Fitting a nanobody to a polar face of rhodocoxin

A surface rich in charged side chains is well served by water, so a binder must repay the cost of displacing that water with hydrogen bonds and close packing. This site on the bacterial protein rhodocoxin poses that problem. Its helices and loops mix glutamates, an arginine and side-chain amides with nonpolar patches of leucine and proline.

Target sequence: MPQITYIDSDGNKHQVELPLGATIMEGAVQNDIKGIIAECGGSCMCATCHCYIAEDYLDKLPEMEEEEDEMLEGAVAPRTERSRLGCQVRISNALDGLVVEIPQEQ

Starting nanobody: EVQLVESGGRLVRTGGSLRLSCAASGDTLRHYLVGWFRQAPGKEREVVAEIGVNRGVGWHADFVKGRFTISRDNAKNTVYLQMNSLKPEDTAVYYCAAVSERFGSPPEFHWGQGTQVTVSS

This is the structural model for those sequences.
């Protein structure tokens, strides 16, 4: 299974194994990672799953669709080039070793 | 809803080659993460290879690296698995499966029915 490292909102690292096709948000909720709020359950109606993707993994993600782009403009924490919605990033074996940072605020 | 049909599985001798096809209908695969999986009798299903939306070069499990190659042809709405240097341990039912990477899509994989690959010694 792919291994993912979450850096939670307090800066603590959590290394977890996630199945293919799970989202970053689902992994964080299932492992009680601080700072990701799954209020919309992946329905794409909230920015509470904002996370920062490690730079060297950005080209391994699907291109951001316009809806995600718009949603990220409403995120509380600063948007950067590393910003994605955790509900929109599916785990694949190409992402093995990914580091995900959780913003201090959602 | 996307529907997947695998084809190309057959009996081949050790060292032989085979190409599997995963043809899609009902939706275009260009927005899907697609994987090839296999299941031998009495074993759990395991991922063999996968290809993401924005990647032309796929990911391959270590036990097939250098022998198998996944590829995507969006014009034909089809994903392939080229299998070279086949070994008896490659004998299994091969499945393709896909999950949409479109914004807001559910995380559910859609599975084909499988195609049997048998490698004789």
């Amino acid at each position: 299974m792919p291994q993912i490292t979450y850096i939670d909102s307090d800066g603590n690292k959590h290394q977890v194994e996630l199945p293919l096709g799970a989202t970053i948000m689902e992994g964080a909720v299932q492992n009680d990672i601080k700072g990701i709020i799954a209020e919309c359950g992946g329905s794409c109606m909230c920015a509470t799953c904002h996370c920062y993707i490690a730079e060297d993994y950005l080209d391994k993600l699907p291109e951001m669709e316009e809806e995600e782009d718009e949603m990220l403009e409403g995120a509380v924490a600063p948007r950067t080039e590393r910003s994605r919605l955790g509900c929109q990033v599916r785990i694949s074996n190409a992402l093995d070793g990914l580091v995900v940072e959780i913003p201090q605020e959602q | 809803e996307v529907q997947l049909v695998e084809s190309g599985g057959r009996l081949v001798r050790t060292g032989g080659s085979l190409r599997l096809s995963c043809a899609a209908s009902g939706d275009t695969l260009r927005h899907y993460l697609v994987g090839w999986f296999r299941q031998a009798p009495g074993k759990e299903r395991e991922v063999v290879a996968e290809i993401g939306v924005n990647r032309g070069v796929g990911w391959h499990a270590d036990f097939v690296k250098g022998r198998f190659t996944i590829s995507r042809d969006n014009a034909k709405n089809t994903v392939y698995l080229q299998m070279n240097s086949l070994k008896p341990e490659d004998t299994a039912v091969y499945y393709c499966a896909a999950v949409s990477e479109r914004f807001g899509s559910p995380p559910e994989f859609h599975w084909g029915q499988g195609t049997q690959v048998t490698v004789s010694s």

Residues are numbered sequentially along each chain, not by an antibody convention. All structures and outcomes here are computed, by comparing modelled interfaces, and none is measured. Each trial alters the current lead, the best design up to that point.

The first trial puts glutamine in place of Ser100 and asparagine in place of Ser105. Both serines lie in the binder's CDR3 loop and hydrogen-bond through their backbones to target Arg90. Introduced into the starting design, the pair produces a large predicted loss in binding. No reliable binding position emerges. Larger side chains may distort the loop that presents those backbones, though neither change is tested alone.

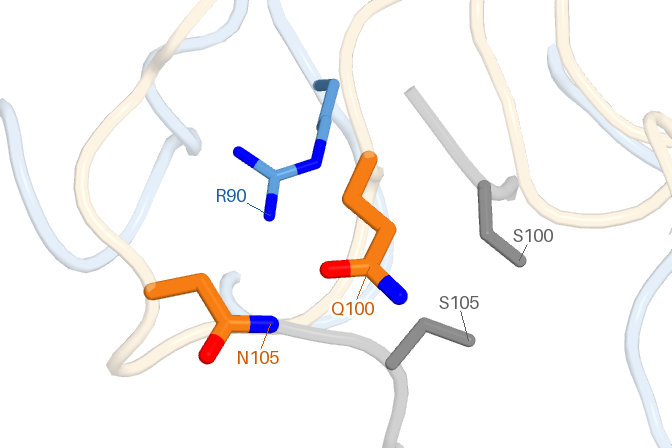
Glutamine in place of Ser100 and asparagine in place of Ser105 near target Arg90, with old side chains gray, new ones orange and target residues blue. In every panel, a dashed line is a polar contact in that particular model; a bond that most other predictions lack is treated as absent in the text.

Next comes tyrosine in place of Leu33, a CDR1 residue resting against target Ser92. In summary, the prediction is a setback. The variant cannot be placed with confidence, and the ring may be too bulky for the space leucine occupies.

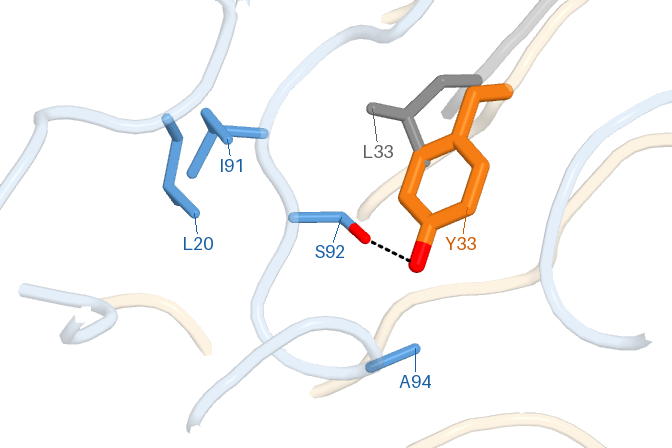
Tyrosine in place of Leu33, with target Leu20, Ile91, Ser92 and Ala94.

Threonine in place of Trp59 is paired with arginine in place of Ser105. The CDR2 tryptophan covers target Asn93 and Ala94, while the serine's backbone bonds to target Arg90. When these changes are applied, contact with the target should weaken greatly. The modelled complex is uncertain. Losing a broad ring could be responsible, as could bringing a positive charge near the target's arginine.

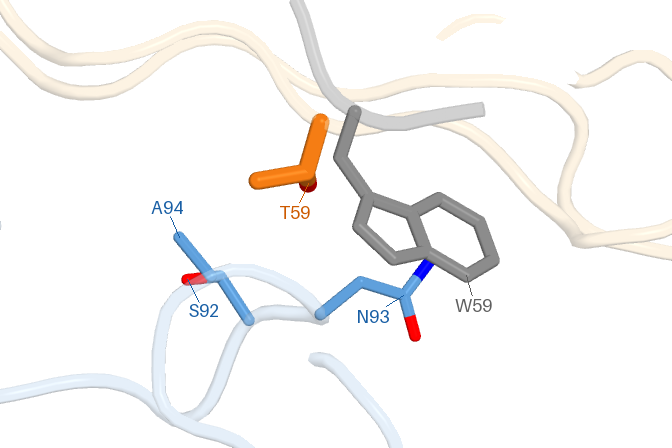
Threonine in place of Trp59, with target Ser92, Asn93 and Ala94.

Threonine in place of Gly58 alters a CDR2 position that makes no consistent contact with the target. Introduced into the starting design, it produces a predicted gain in binding, and the variant becomes the current lead. Threonine makes no consistent contact either, but binder Glu50 now reaches target Leu20. The benefit is probably indirect, perhaps from stiffening the backbone beside binder Trp59.

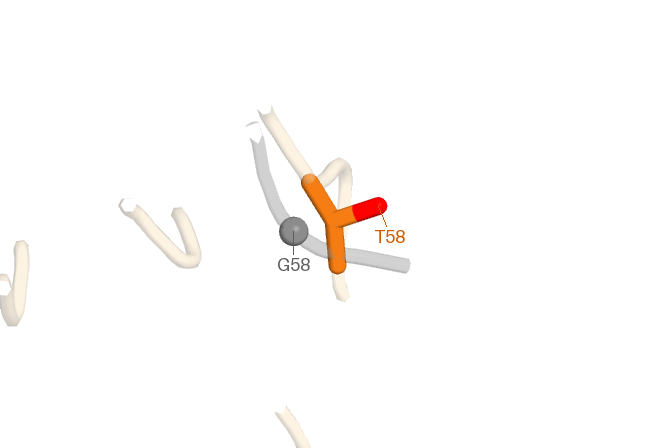
Threonine in place of Gly58, with no target residue near enough to draw.

Also in CDR2, isoleucine goes in place of Val53, which touches target Pro62, and glutamine in place of Trp59, which lies over target Asn93 and Ala94. The computed verdict is a major setback. There is no dependable arrangement to inspect. Suspicion falls again on losing the tryptophan, although the isoleucine may contribute.

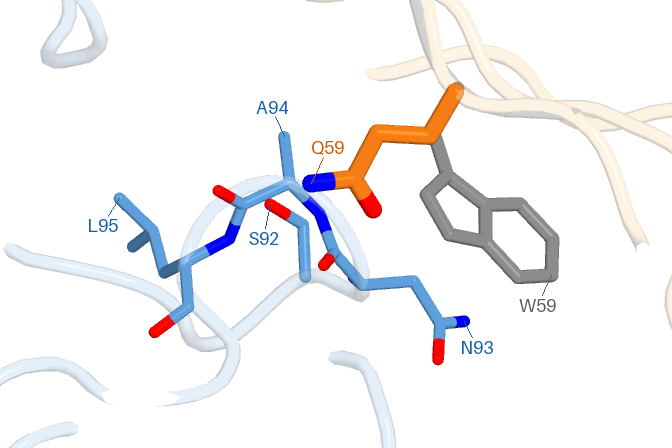
Glutamine in place of Trp59, overlaid on the earlier design's pose, with target Ser92, Asn93, Ala94 and Leu95.

The next trial combines serine in place of Asn54 with tryptophan in place of Glu101. In the current lead, the CDR2 asparagine hydrogen-bonds to the backbone of target Asp59 and Leu61, and the CDR3 glutamate leans on target Pro62. With both applied, binding should weaken. Ser54 only grazes target Pro62 and Glu63, while Trp101 bonds to the backbone of target Gly21 and lies against Arg90. The nanobody shifts, separating its Phe37 from target Leu20 and its Val99 and Ser100 from target Arg90. Accommodating the large ring may cost more than its contacts return.

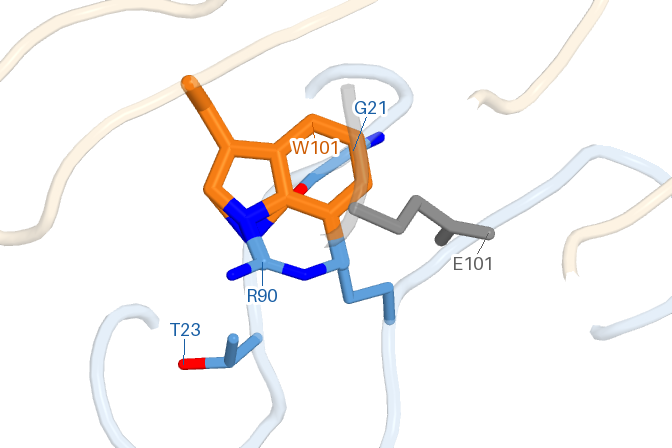
Tryptophan in place of Glu101, with the old binder overlaid on the new pose and target Gly21, Thr23 and Arg90.

Arginine in place of Leu33 brings a charge to the CDR1 contact with target Ser92. Introduced into the current lead, it produces a predicted loss in binding. Arginine keeps that contact, but binder Glu50 leaves target Leu20 and binder Val99 leaves target Arg90. Together with the tyrosine result, this suggests that larger, more polar side chains fit poorly here.

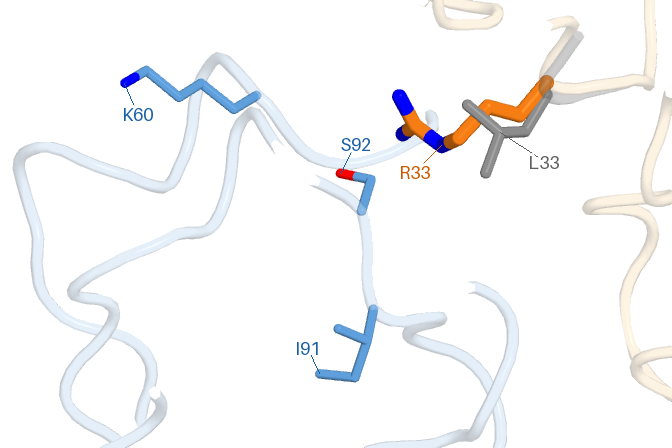
Arginine in place of Leu33, with target Lys60, Ile91 and Ser92.

Valine in place of Pro106 changes a CDR3 residue that only brushes target Arg90. The prediction amounts to a neutral change, and proline stays. Valine is just as peripheral, which may explain the tolerance. Binder Ser105 gains a hydrogen bond to target Arg90 without evident benefit.

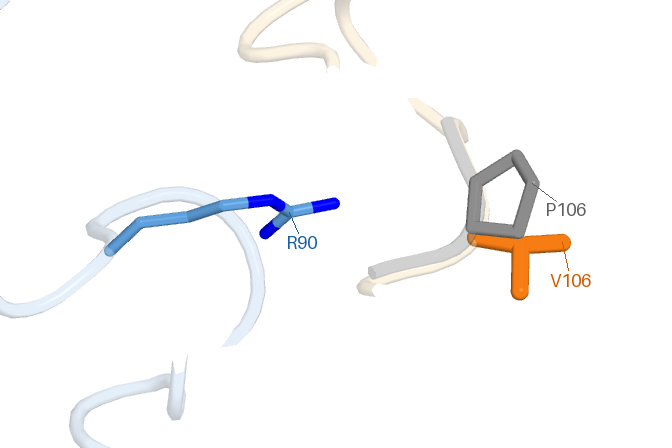
Valine in place of Pro106, with target Arg90.

Threonine in place of Glu50 comes with asparagine in place of Phe103. The CDR2 glutamate touches target Leu20 and hydrogen-bonds to the side chain and backbone of target Asn93. The CDR3 phenylalanine nestles among target Cys44, Glu65, Glu67, Glu68 and Gln88. When both are replaced, contact should weaken sharply. No credible docking remains, plausibly because short polar side chains can neither span the glutamate's reach nor fill the ring's space.

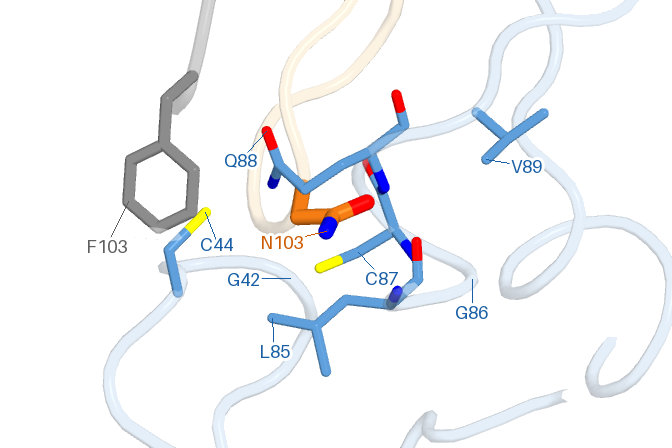
Asparagine in place of Phe103, overlaid on the earlier design's pose, with target residues including Cys44, Leu85 and Gln88.

Tyrosine in place of Asn54 and lysine in place of Trp59 alter CDR2's bonds to the target backbone at Asp59 and Leu61 and its cover over target Asn93 and Ala94. In summary, a large setback is predicted. The binding position is unresolved. Flexible, charged lysine is probably a poor substitute for a flat ring, and tyrosine may add crowding.

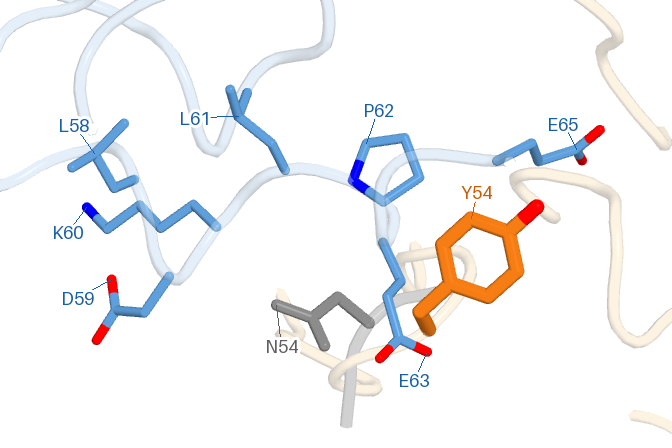
Tyrosine in place of Asn54, overlaid on the earlier design's pose, with target residues including Asp59, Leu61, Pro62 and Glu63.

In CDR3, glutamine in place of Ser100 now accompanies leucine in place of Gly104. The original backbones bond to target Arg90 and Gln88, respectively. Introduced into the current lead, the changes produce a steep predicted loss in binding. With no trustworthy structure, crowding of the loop by either side chain is only a possible explanation.

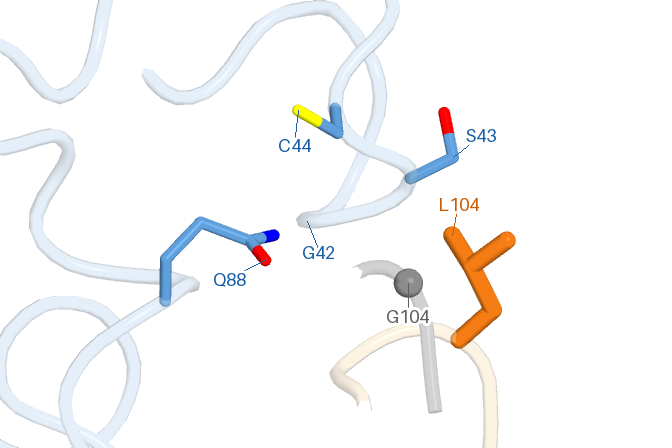
Leucine in place of Gly104, with target Gly42, Ser43, Cys44 and Gln88.

Another CDR2 trial puts methionine in place of Asn54, which bonds to the backbone of target Asp59 and Leu61, and leucine in place of Trp59, which covers target Asn93 and Ala94. The computed result is a severe setback. The nanobody finds no convincing position. Every variant lacking Trp59 fares badly, suggesting that the ring matters, though each carries a second change.

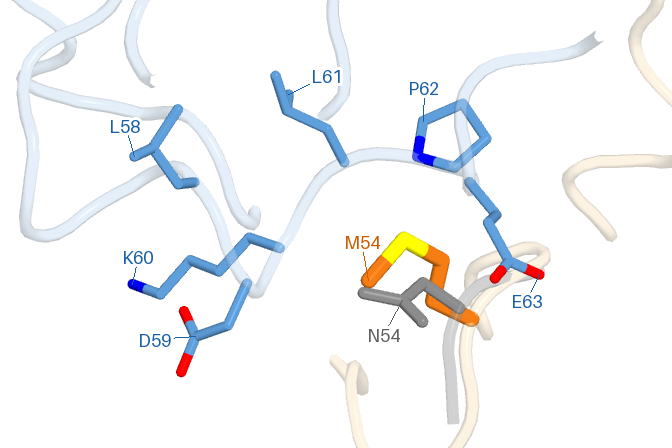
Methionine in place of Asn54, overlaid on the earlier design's pose, with target Leu58 through Glu63.

Glutamine in place of Glu50 and isoleucine in place of Glu101 remove negative charges from the binder's contacts with target Asn93 and Pro62, respectively. When they are applied, binding should weaken greatly. The model offers no firm contacts to explain this. Glutamine is close to glutamate in size, so if position 50 is responsible, its charge or its ability to accept hydrogen bonds probably matters.

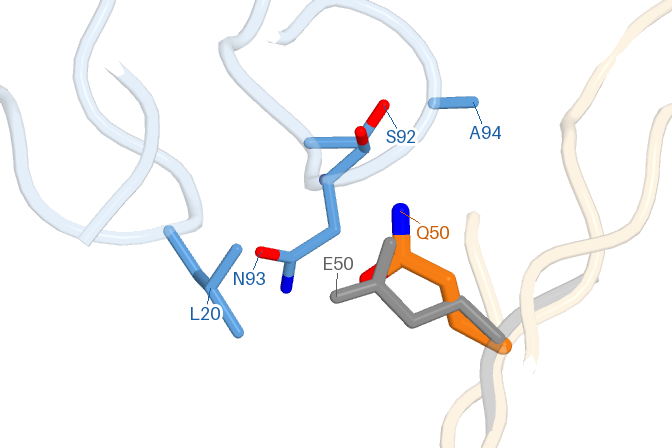
Glutamine in place of Glu50, overlaid on the earlier design's pose, with target Leu20, Ser92, Asn93 and Ala94.

Leucine in place of Gly52 is tried with isoleucine in place of Val99. The CDR2 glycine has no lasting target contact, and the CDR3 valine rests on target Arg90. Introduced into the current lead, they produce a large predicted gain in binding, and both are carried forward. Leu52 meets target Leu61 and Pro62, while Ile99 stays on target Arg90. Binder Arg55 now bonds to the backbone of target Leu61 and touches Glu63, although binder Gly104 loses its bond to target Gln88. Leucine plausibly fills a gap beside a nonpolar patch, but the credit belongs to the pair.

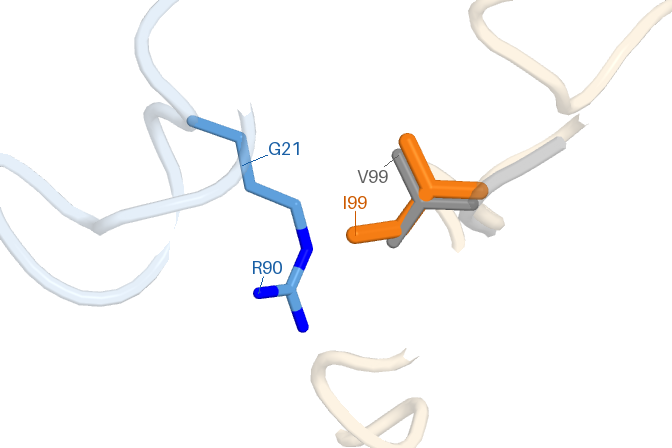
Isoleucine in place of Val99, with target Gly21 and Arg90.

Serine in place of Asn54 returns, this time with valine in place of Glu101. The asparagine now hydrogen-bonds to target Glu63, and the glutamate still touches target Pro62. In summary, the prediction is an improvement, and both changes join the current lead. Each new residue keeps its predecessor's contact. Binder Arg102 forms a salt bridge with target Glu65, binder Arg55 settles against target Leu61, and binder Gly104 regains its bond to target Gln88. A small uncharged residue may suit a proline flanked by acids. Serine's earlier pairing with tryptophan fits that reading, though the surrounding design differs.

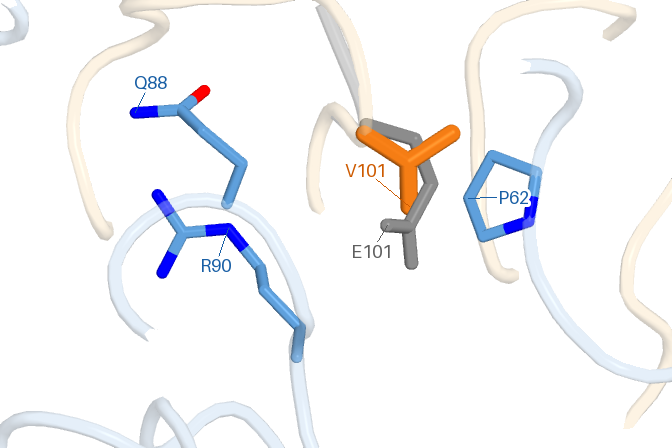
Valine in place of Glu101, with target Pro62, Gln88 and Arg90.

Tyrosine in place of Glu50 changes, on its own, the residue that bonds to target Asn93 and touches Leu20. When it is applied, contact should weaken markedly. The nanobody binds differently in the model, with the tyrosine bonding to the backbone of target Leu20 and lying on Gly21 and Ala22. As with threonine and glutamine, the likely difficulty is reproducing glutamate's hold on target Asn93.

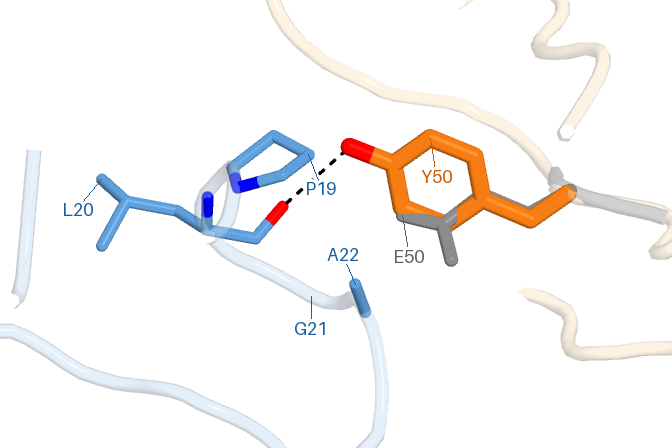
Tyrosine in place of Glu50, with the old binder overlaid on the new pose and target Pro19 through Ala22.

Aspartate in place of Leu52 is combined with leucine in place of Phe103. Leu52 sits on target Leu61 and Pro62, while the ring contacts target Cys44, Glu65, Glu67, Glu68, Met71 and Gln88. Introduced into the current lead, the pair produces a heavy predicted loss in binding. Asp52 retains only target Pro62, and Leu103 no longer reaches target Glu65, Glu68 or Met71. The binder also loses its Arg102 salt bridge, its Gly104 bond and its Phe37 contact. Both changes probably thin the packing, and aspartate brings negative charge to an acidic region.

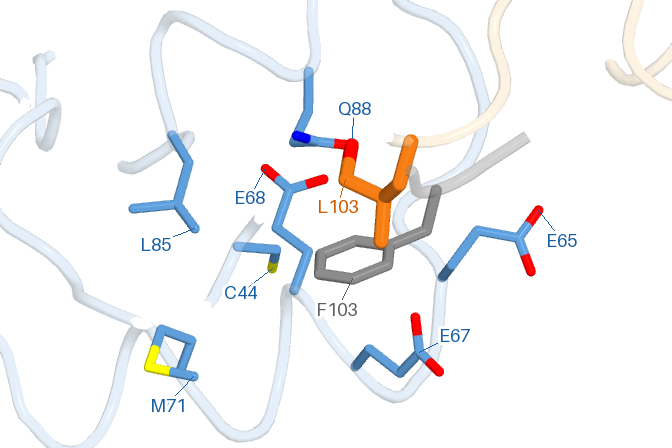
Leucine in place of Phe103, with target residues including Cys44, Glu65, Glu68, Met71 and Gln88.

Within CDR3, alanine goes in place of Gly104, whose backbone bonds to target Gln88, and glycine in place of Pro107, which skims target Arg90. When both are applied, contact should strengthen, and they are kept. Ala104 preserves the bond and adds contact with target Cys44. Binder Arg102 lies against target Glu65, though binder Ser100 loses its bond to target Arg90 and binder Phe109 leaves target Gly21. A methyl group may fit where leucine seems too large, and glycine may let the loop adjust, but their effects are not separated.

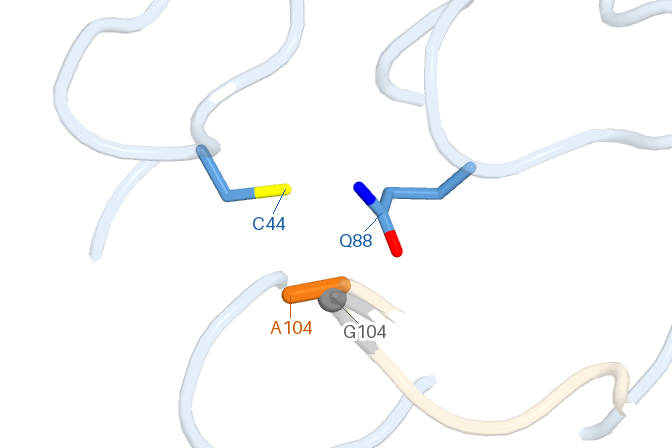
Alanine in place of Gly104, with target Cys44 and Gln88.

This variant ranks highest in the series, with a confidently modelled interface and far better predicted binding than the start. It differs by Leu52, Ser54, Thr58, Ile99, Val101, Ala104 and Gly107.

Final nanobody: EVQLVESGGRLVRTGGSLRLSCAASGDTLRHYLVGWFRQAPGKEREVVAEILVSRGVTWHADFVKGRFTISRDNAKNTVYLQMNSLKPEDTAVYYCAAISVRFASPGEFHWGQGTQVTVSS

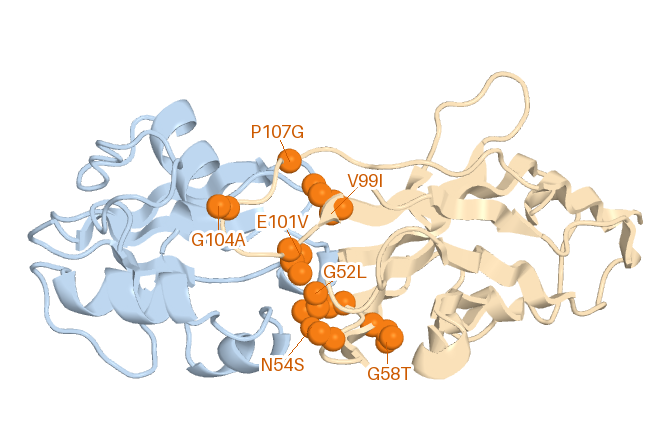
The whole final complex, with the target pale blue, the binder pale orange and side chains that differ from the start as orange spheres.

The predictions favor a binder whose CDR2 and CDR3 carry most of the interface, while framework Phe37 and Val47 help cover target Leu20. In CDR2, they favor glutamate at 50 to hydrogen-bond with target Asn93, and a broad aromatic ring at 59 over target Asn93 and Ala94. Threonine is preferred to glycine at 58, even without steady contact. Around target Pro62, the best designs offer nonpolar leucine at 52 and compact valine at 101, accompanied by a small polar residue at 54.

In CDR3, they favor isoleucine at 99 against target Arg90, phenylalanine at 103 among target Cys44, Met71 and the nearby glutamates, and small residues at 100, 104 and 105, where the backbone runs close to target Gln88 and Arg90. Many of these preferences rest on paired changes, so they are safest taken as combinations. The predictions argue against replacing the binder's Glu50, trading away its rings at 59 and 103, putting an acid at 52, or placing bulkier side chains at 33, 54, 100, 101, 104 or 105.